# Tuning a nanobody against a bacterial phenylacetic acid degradation protein

The starting design is a nanobody that lies across several strands and the adjoining loops of its target, a bacterial phenylacetic acid degradation protein. All structures and changes in binding described here are computed, not measured.

Target sequence: MNSMAETLGYDIVEVSNGRAAISAEPTAAHLNPAGTVHGGLSATLLDSCMGLAVHSTLDKGFGQTTLEFKISLVRAVTPETGLVRAEGSVIFRGRRVSTAEGRLTDTEGRILAHGTTTCLIFEY

Starting nanobody: EVQLVESGGRLVRTGGSLRLSCAASGDISGTTLMGWFRQAPGKEREVVAEIAVNGGSAWHADFVKGRFTISRDNAKNTVYLQMNSLKPEDTAVYYCAAKSTYSTGRPGGHWGQGTQVTVSS

Predicted starting complex, target first:
């Protein structure tokens, strides 16, 4: 069974204590027609790392789902960028709602994109 | 099936240097990322460095920047970790990992047996 991680070629590197990290290397398969990396890759990496950060705070028997997220793309990503790393951190953890922020960086730590998310917490 | 064999771990003094090697064999098709992780006693496994198989782009964790360098020999399917200015805090079992092994402790990854690095005071 293919997951989004397999389809887009990213790896979950770290998940614990309200934090998560995801790594990917953009390839030609990720390009938009203008030859830069499609913003959808950055959006998926940030959405995933922020959601995983919230998930890492849940007790057994609880789930989360994204209600909304927003990203800002602040530096172009190209195949020459190399490895990119998305890091998510919980901002607020309530009983029914949690928020998190995320940053996407290159190997020199330059910001490529950033975002926030709001997740609903529910019991199964 | 991918096999990963780490080597080079040993006892070194604080300030010393050490180079770890990870030889990959078997079916390495589809591997796009390789990395080094470490686990000290009583702590969670943590990522130390990663390298892209295709472009050679490398990432290093902040706690090792300037001291450790990941590199890869494409001809030998071997990944290295050069460790300089070693500290007692670097004492851990070091694991090489490929594809799907980058989630924290998740099953289905390909890990080596690990190589022990011990840094004495």
């Amino acid at each position: 069974m293919n997951s989004m991680a397999e389809t887009l070629g990213y790896d979950i590197v770290e998940v614990s204590n309200g934090r998560a990290a995801i790594s990917a290397e953009p390839t030609a398969a990720h390009l938009n027609p203008a030859g830069t990396v499609h913003g959808g890759l950055s959006a998926t990496l940030l959405d995933s790392c922020m959601g995983l950060a919230v998930h890492s705070t849940l007790d057994k028997g609880f789930g989360q789902t994204t209600l909304e997220f927003k990203i800002s793309l602040v530096r172009a990503v190209t195949p020459e960028t190399g490895l990119v790393r998305a890091e998510g951190s919980v901002i607020f953890r309530g009983r029914r709602v949690s928020t998190a922020e995320g940053r996407l960086t290159d190997t020199e730590g330059r910001i490529l994109a950033h975002g926030t998310t709001t997740c609903l917490i529910f019991e199964y | 099936e991918v096999q990963l064999v780490e080597s080079g771990g040993r006892l070194v003094r604080t300030g010393g240097s050490l180079r770890l090697s990870c030889a990959a064999s078997g079916d390495i098709s589809g591997t796009t990322l390789m990395g080094w992780f470490r686990q000290a006693p009583g702590k969670e496994r943590e990522v130390v460095a990663e390298i892209a198989v295709n472009g050679g782009s490398a990432w290093h964790a902040d706690f090792v920047k300037g001291r450790f360098t990941i590199s890869r020999d494409n001809a030998k399917n071997t990944v290295y970790l050069q460790m300089n200015s070693l500290k007692p805090e670097d004492t851990a079992v070091y694991y090489c990992a490929a594809k799907s092994t980058y989630s924290t402790g998740r099953p289905g990854g390909h890990w080596g047996q690990g190589t022990q690095v011990t840094v004495s005071s």

Residues are numbered sequentially along each chain, not by an antibody scheme. The binder's CDR2 supplies much of the interface: E50 hydrogen-bonds to target S23, S57 sits against target G82 and L83, and W59 rests on target R85. L33 in CDR1 meets target D11 and L83, S103 in CDR3 pairs backbone to backbone with target I12, and framework V47 touches target V13. Each mutant is made from the working design, meaning the best so far, and is compared with it.

1. The binder's S57, in CDR2, lies against target G82 and L83 and hydrogen-bonds to the L83 backbone. Does S57T damage binding to the target? It does; predicted binding suffers badly, and serine stays. The mutant cannot be placed on the target with confidence. Threonine keeps the hydroxyl but adds a methyl branch, and there is probably no room for it so close to the target's backbone.

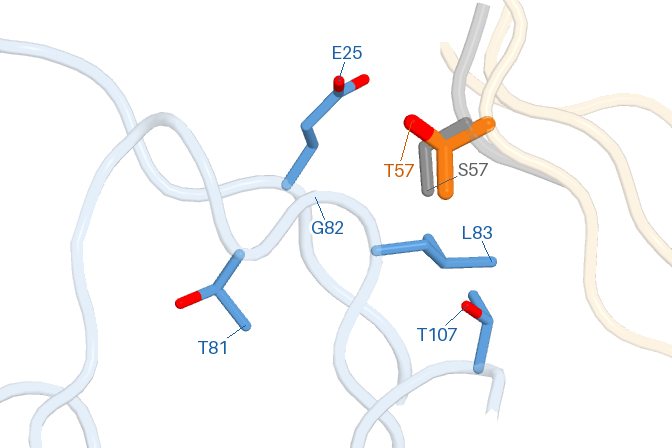
The S57T swap, with the old side chain in gray, the new one in orange, and target E25, T81, G82, L83 and T107 in blue. Throughout, dashed lines are the polar contacts of just the one model drawn; the text follows the consensus of the predictions, so the two can differ.

2. The binder's N54, also in CDR2, only grazes target E25. After N54R, does the nanobody bind more or less avidly? Far more avidly, the prediction says, and this mutant becomes the working design. R54 rests against target T27. Elsewhere, binder E44 gains a hydrogen bond to target N17, V47 gains a backbone hydrogen bond to target E14, and W59 reaches target T107. Arginine's length probably lets it reach this target loop, where its positive charge suits the acidic E25.

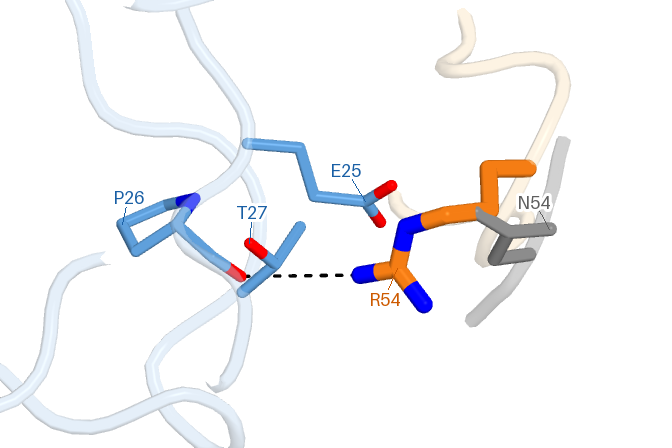
The N54R swap beside target E25, P26 and T27.

3. In CDR3, the binder's K99 leans on target D11. Suppose K99R is introduced: what happens to binding? It is predicted to weaken sharply, so the swap is dropped. R99 still leans on D11, and the contacts do not explain the loss. Since the charge is the same, arginine's broader, flatter tip may simply fit less well.

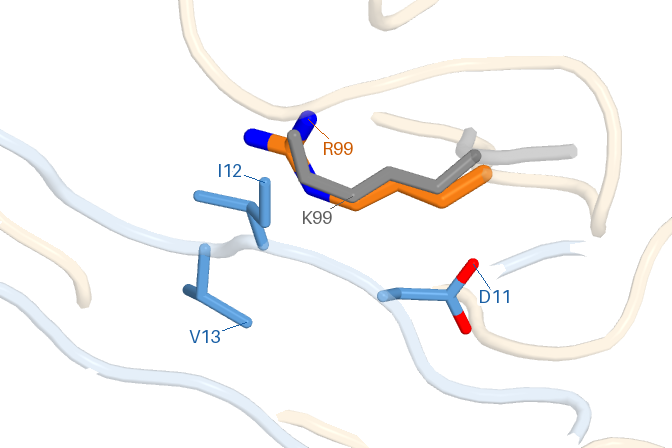
The K99R swap beside target D11, I12 and V13.

4. The binder's G55, in CDR2, makes a backbone hydrogen bond to target E25, while T101, in CDR3, touches E6 on a target helix. Do G55S and T101P together harm binding? They don't; predicted binding improves, and both join the working design. S55 hydrogen-bonds to target E25, and P101 nestles among target A5, E6, G9 and Y10. Binder S100 gains a backbone hydrogen bond to target D11, L33 reaches target S23 and K99 reaches target V13, though A52 eases off target L83. Serine offers the carboxylate a hydroxyl, and proline may stiffen CDR3 while its ring fills space beside the helix. Either swap or both could be responsible.

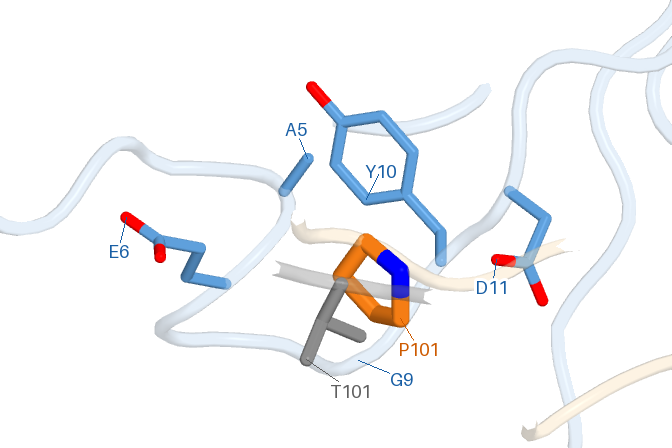
The T101P swap among target A5, E6, G9, Y10 and D11.

5. The binder's R54 now lies along target E25 and forms a salt bridge with it. After R54G, is binding more or less avid? Less avid, according to the prediction, so arginine stays. G54 makes no lasting contact with the target. Removing the side chain takes away both reach and charge, which probably accounts for the decline.

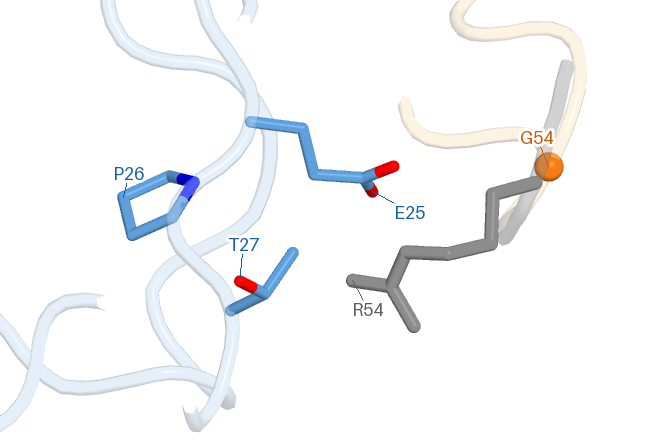
The R54G swap near target E25, P26 and T27.

6. The binder's L33, in CDR1, touches target D11, S23 and L83, and its S57 sits against target G82 and L83, hydrogen-bonded to the latter's backbone. Suppose L33W and S57N are made together: how does binding respond? It is expected to weaken greatly, and neither swap is kept. No reliable bound arrangement emerges. Both swaps add bulk around target L83, so crowding is a plausible cause, but this mutant cannot separate their effects.

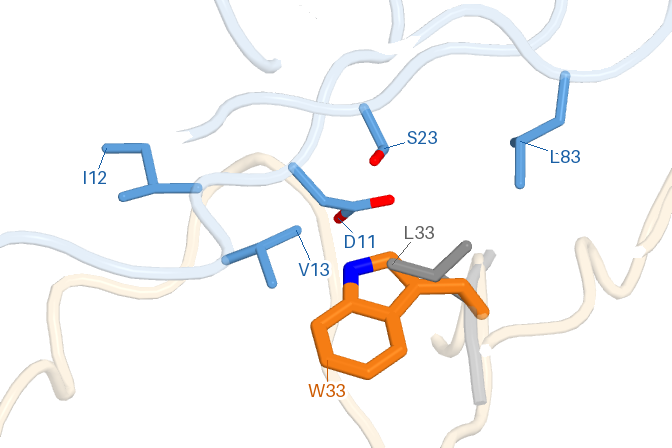
The L33W swap, with the mutant laid onto the earlier design's pose, beside target D11, I12, V13, S23 and L83.

7. The binder's V53 lies in CDR2 but has no regular partner on the target. Does V53T damage binding? It doesn't; predicted binding is about the same, and the working design keeps valine. T53 finds no regular partner either. The two side chains are similar in shape, and trading a methyl for a hydroxyl probably matters little when neither engages the target.

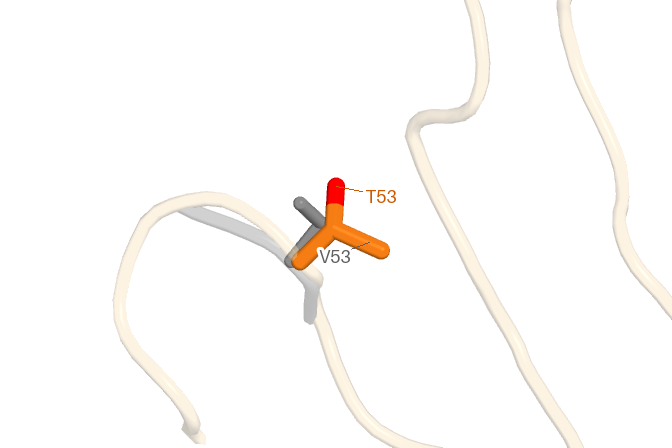
The V53T swap, with no target residue close enough to be drawn.

8. The binder's R54 forms its salt bridge with target E25, whereas R106, in CDR3, makes no persistent target contact. After R54N and R106A, does the nanobody bind more or less avidly? Far less avidly in the prediction, and the pair is dropped. N54 has no stable hold on the target, and A106 just brushes target I12. Binder A52 gains contact with target L83 and P107 with target I12, but L33 leaves target S23, and K99 loses both target V13 and a hydrogen bond to the target's I12 backbone. The earlier swaps at position 54 make the missing salt bridge the likelier cause, though this mutant alone cannot clear R106A.

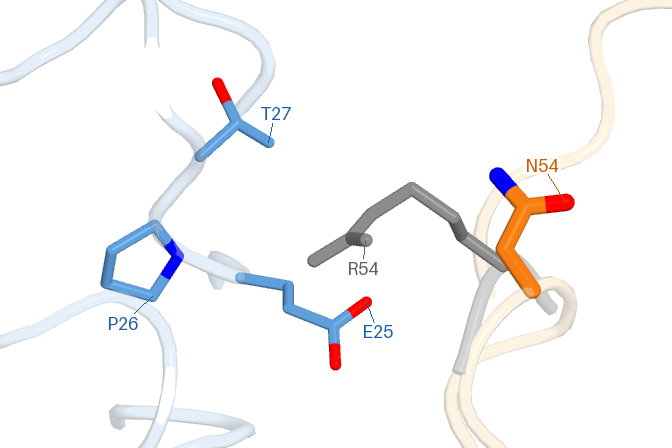
The R54N swap near target E25, P26 and T27.

9. The binder's A52, in CDR2, makes only light contact with target E25 and L83. Suppose A52N is introduced: what becomes of binding? It is predicted to fall steeply, so alanine stays. The mutant settles into no convincing position on the target. Light contact need not mean spare room: alanine probably occupies a narrow gap that cannot take a larger, polar amide.

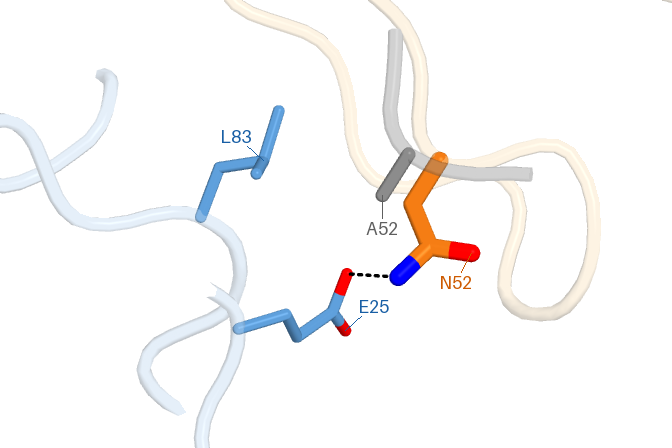
The A52N swap beside target E25 and L83.

10. The binder's R106, in CDR3, has no consistent contact with the target. Does R106A on its own hurt binding? It doesn't; computed binding is essentially stable, and the working design is unchanged. A106 also stays out of the interface. This suggests that the large loss in mutant 8 comes mainly from R54N.

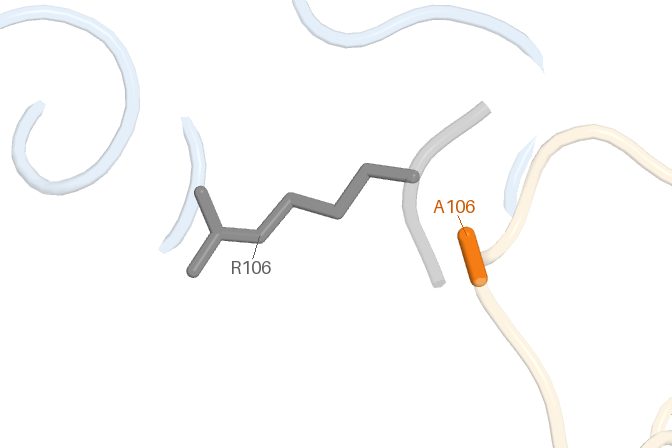
The R106A swap, with the old binder laid onto the new pose and no target residue close enough to be drawn.

11. In CDR3, the binder's P101 fits against target A5, E6, G9 and Y10, and Y102 rests on target E6. After P101L and Y102N, is the target bound more or less avidly? Less avidly, the modelling suggests, and neither swap is carried forward. L101 keeps only target G9, and N102 scarcely reaches target E6. Binder S100 loses its backbone hydrogen bond to target D11, L33 loses target S23 and K99 loses target V13, while A52 returns to target L83. These shifts reverse those of mutant 4, hinting that proline shapes the loop, although Y102N may share the blame.

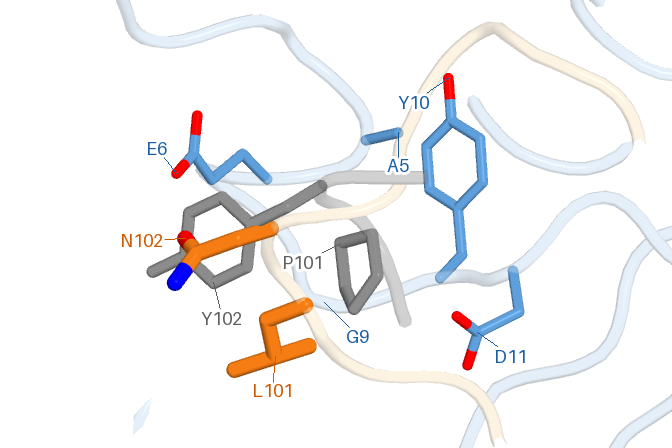
The P101L and Y102N swaps beside target A5, E6, G9, Y10 and D11.

12. The binder's R54 pairs with target E25, and its S100, in CDR3, makes a backbone hydrogen bond to target D11. Suppose R54Y and S100D are both introduced: what happens to binding? It is expected to weaken severely, so the working design stands. The modelled complex is too uncertain to read contacts from. Tyrosine cannot form the salt bridge, and aspartate brings a negative charge near the acidic target D11. Either could contribute to the loss.

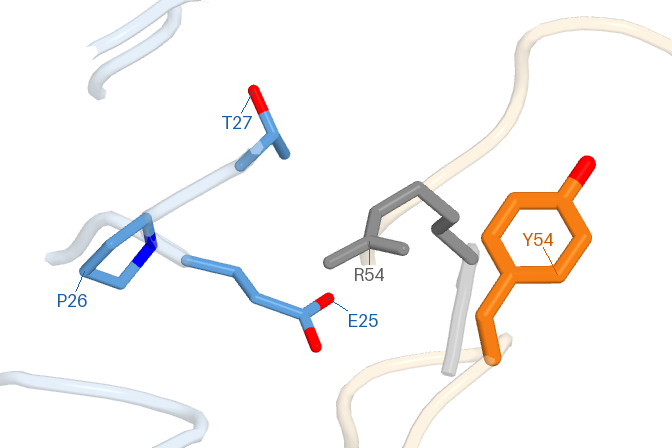
The R54Y swap near target E25, P26 and T27.

13. The binder's L33, in CDR1, sits among target D11, S23 and L83. Does L33M damage binding? It does; predicted binding suffers heavily, and leucine stays. M33 touches the same target residues, but binder E44 loses its hydrogen bond to target N17, E50 its salt bridge with target R85, and K99 its contact with target V13. Leucine's compact, branched shape may set how the whole binder seats, so that the longer methionine disturbs contacts some distance away.

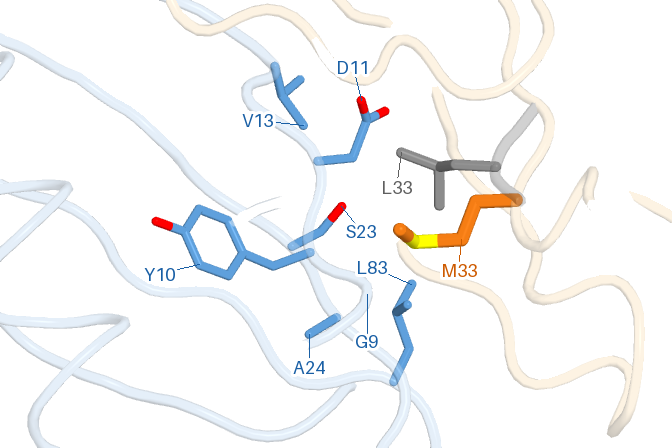
The L33M swap among target residues including D11, V13, S23 and L83.

14. In CDR3, the binder's K99 touches target D11 and V13 and hydrogen-bonds to the backbone of target I12, while Y102 rests on target E6. After K99F and Y102S, does the nanobody bind more or less avidly? More avidly, by the prediction, and both swaps enter the working design. F99 lies against target D11 and V13, and S102 makes a backbone hydrogen bond to target S3. Binder P107 settles onto target I12 and V15, while E44 gives up a hydrogen bond to target S16 and V47 lets go of target V13 and E14. The phenyl ring may suit the nonpolar V13, and the small serine may let the loop resettle, but neither swap is tested alone. A positive charge beside target D11 appears unnecessary.

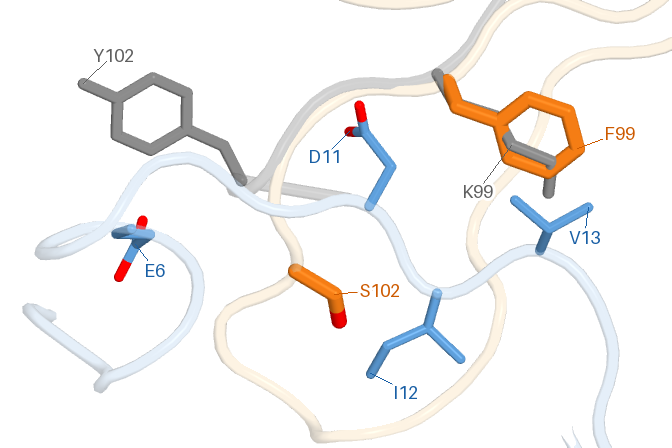
The K99F and Y102S swaps beside target E6, D11, I12 and V13.

15. The binder's G30, in CDR1, makes no sustained contact with the target. Suppose G30S is introduced: how does binding change? Hardly at all in the prediction, so glycine stays. S30 is likewise unengaged, and a new contact between binder V47 and target E14 brings no evident benefit. This position probably lies too far from the target for a small side chain to matter.

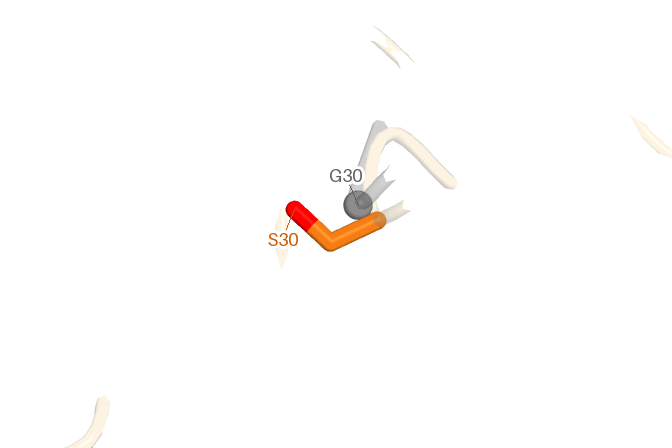
The G30S swap, with no target residue near enough to be drawn.

The best design of the series is mutant 14, which carries N54R, G55S, K99F, T101P and Y102S. It is predicted to bind far better than the starting design, and its interface is modelled with confidence.

Final nanobody: EVQLVESGGRLVRTGGSLRLSCAASGDISGTTLMGWFRQAPGKEREVVAEIAVRSGSAWHADFVKGRFTISRDNAKNTVYLQMNSLKPEDTAVYYCAAFSPSSTGRPGGHWGQGTQVTVSS

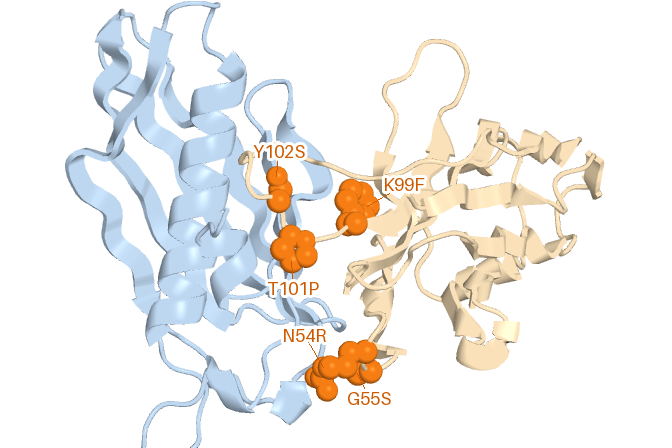
The whole final complex, with the target in pale blue, the binder in pale orange, and the side chains that differ from the start as orange spheres.

What does this target want from a binder? Around target L83, the predictions favor a close fit by compact side chains: leucine at binder position 33, alanine at 52 and serine at 57. At the acidic target E25, they favor a long, positive arginine at binder position 54, the clearest gain from a single swap, with S55 hydrogen-bonding alongside it.

Along the target stretch from S3 to V15, they favor a CDR3 with a nonpolar ring at 99, a rigid proline at 101 and a small serine at 102, although each of these, like S55, arrives as part of a pair. Other binder residues support the final interface but are never varied: T32 at target D11, F37 at target V13 and E14, E44 at target N17 and R19, E50 at target S23 and R85, W59 at target R85 and T107, and P107 at target I12 and V15.

The swaps tried at binder positions 30, 53 and 106 make little predicted difference. The predictions argue against longer or bulkier side chains at 33, 52 and 57, against removing arginine from 54, and against placing it at 99. On the weaker evidence of paired swaps, they also argue against an acidic residue at 100 and against giving up the proline at 101.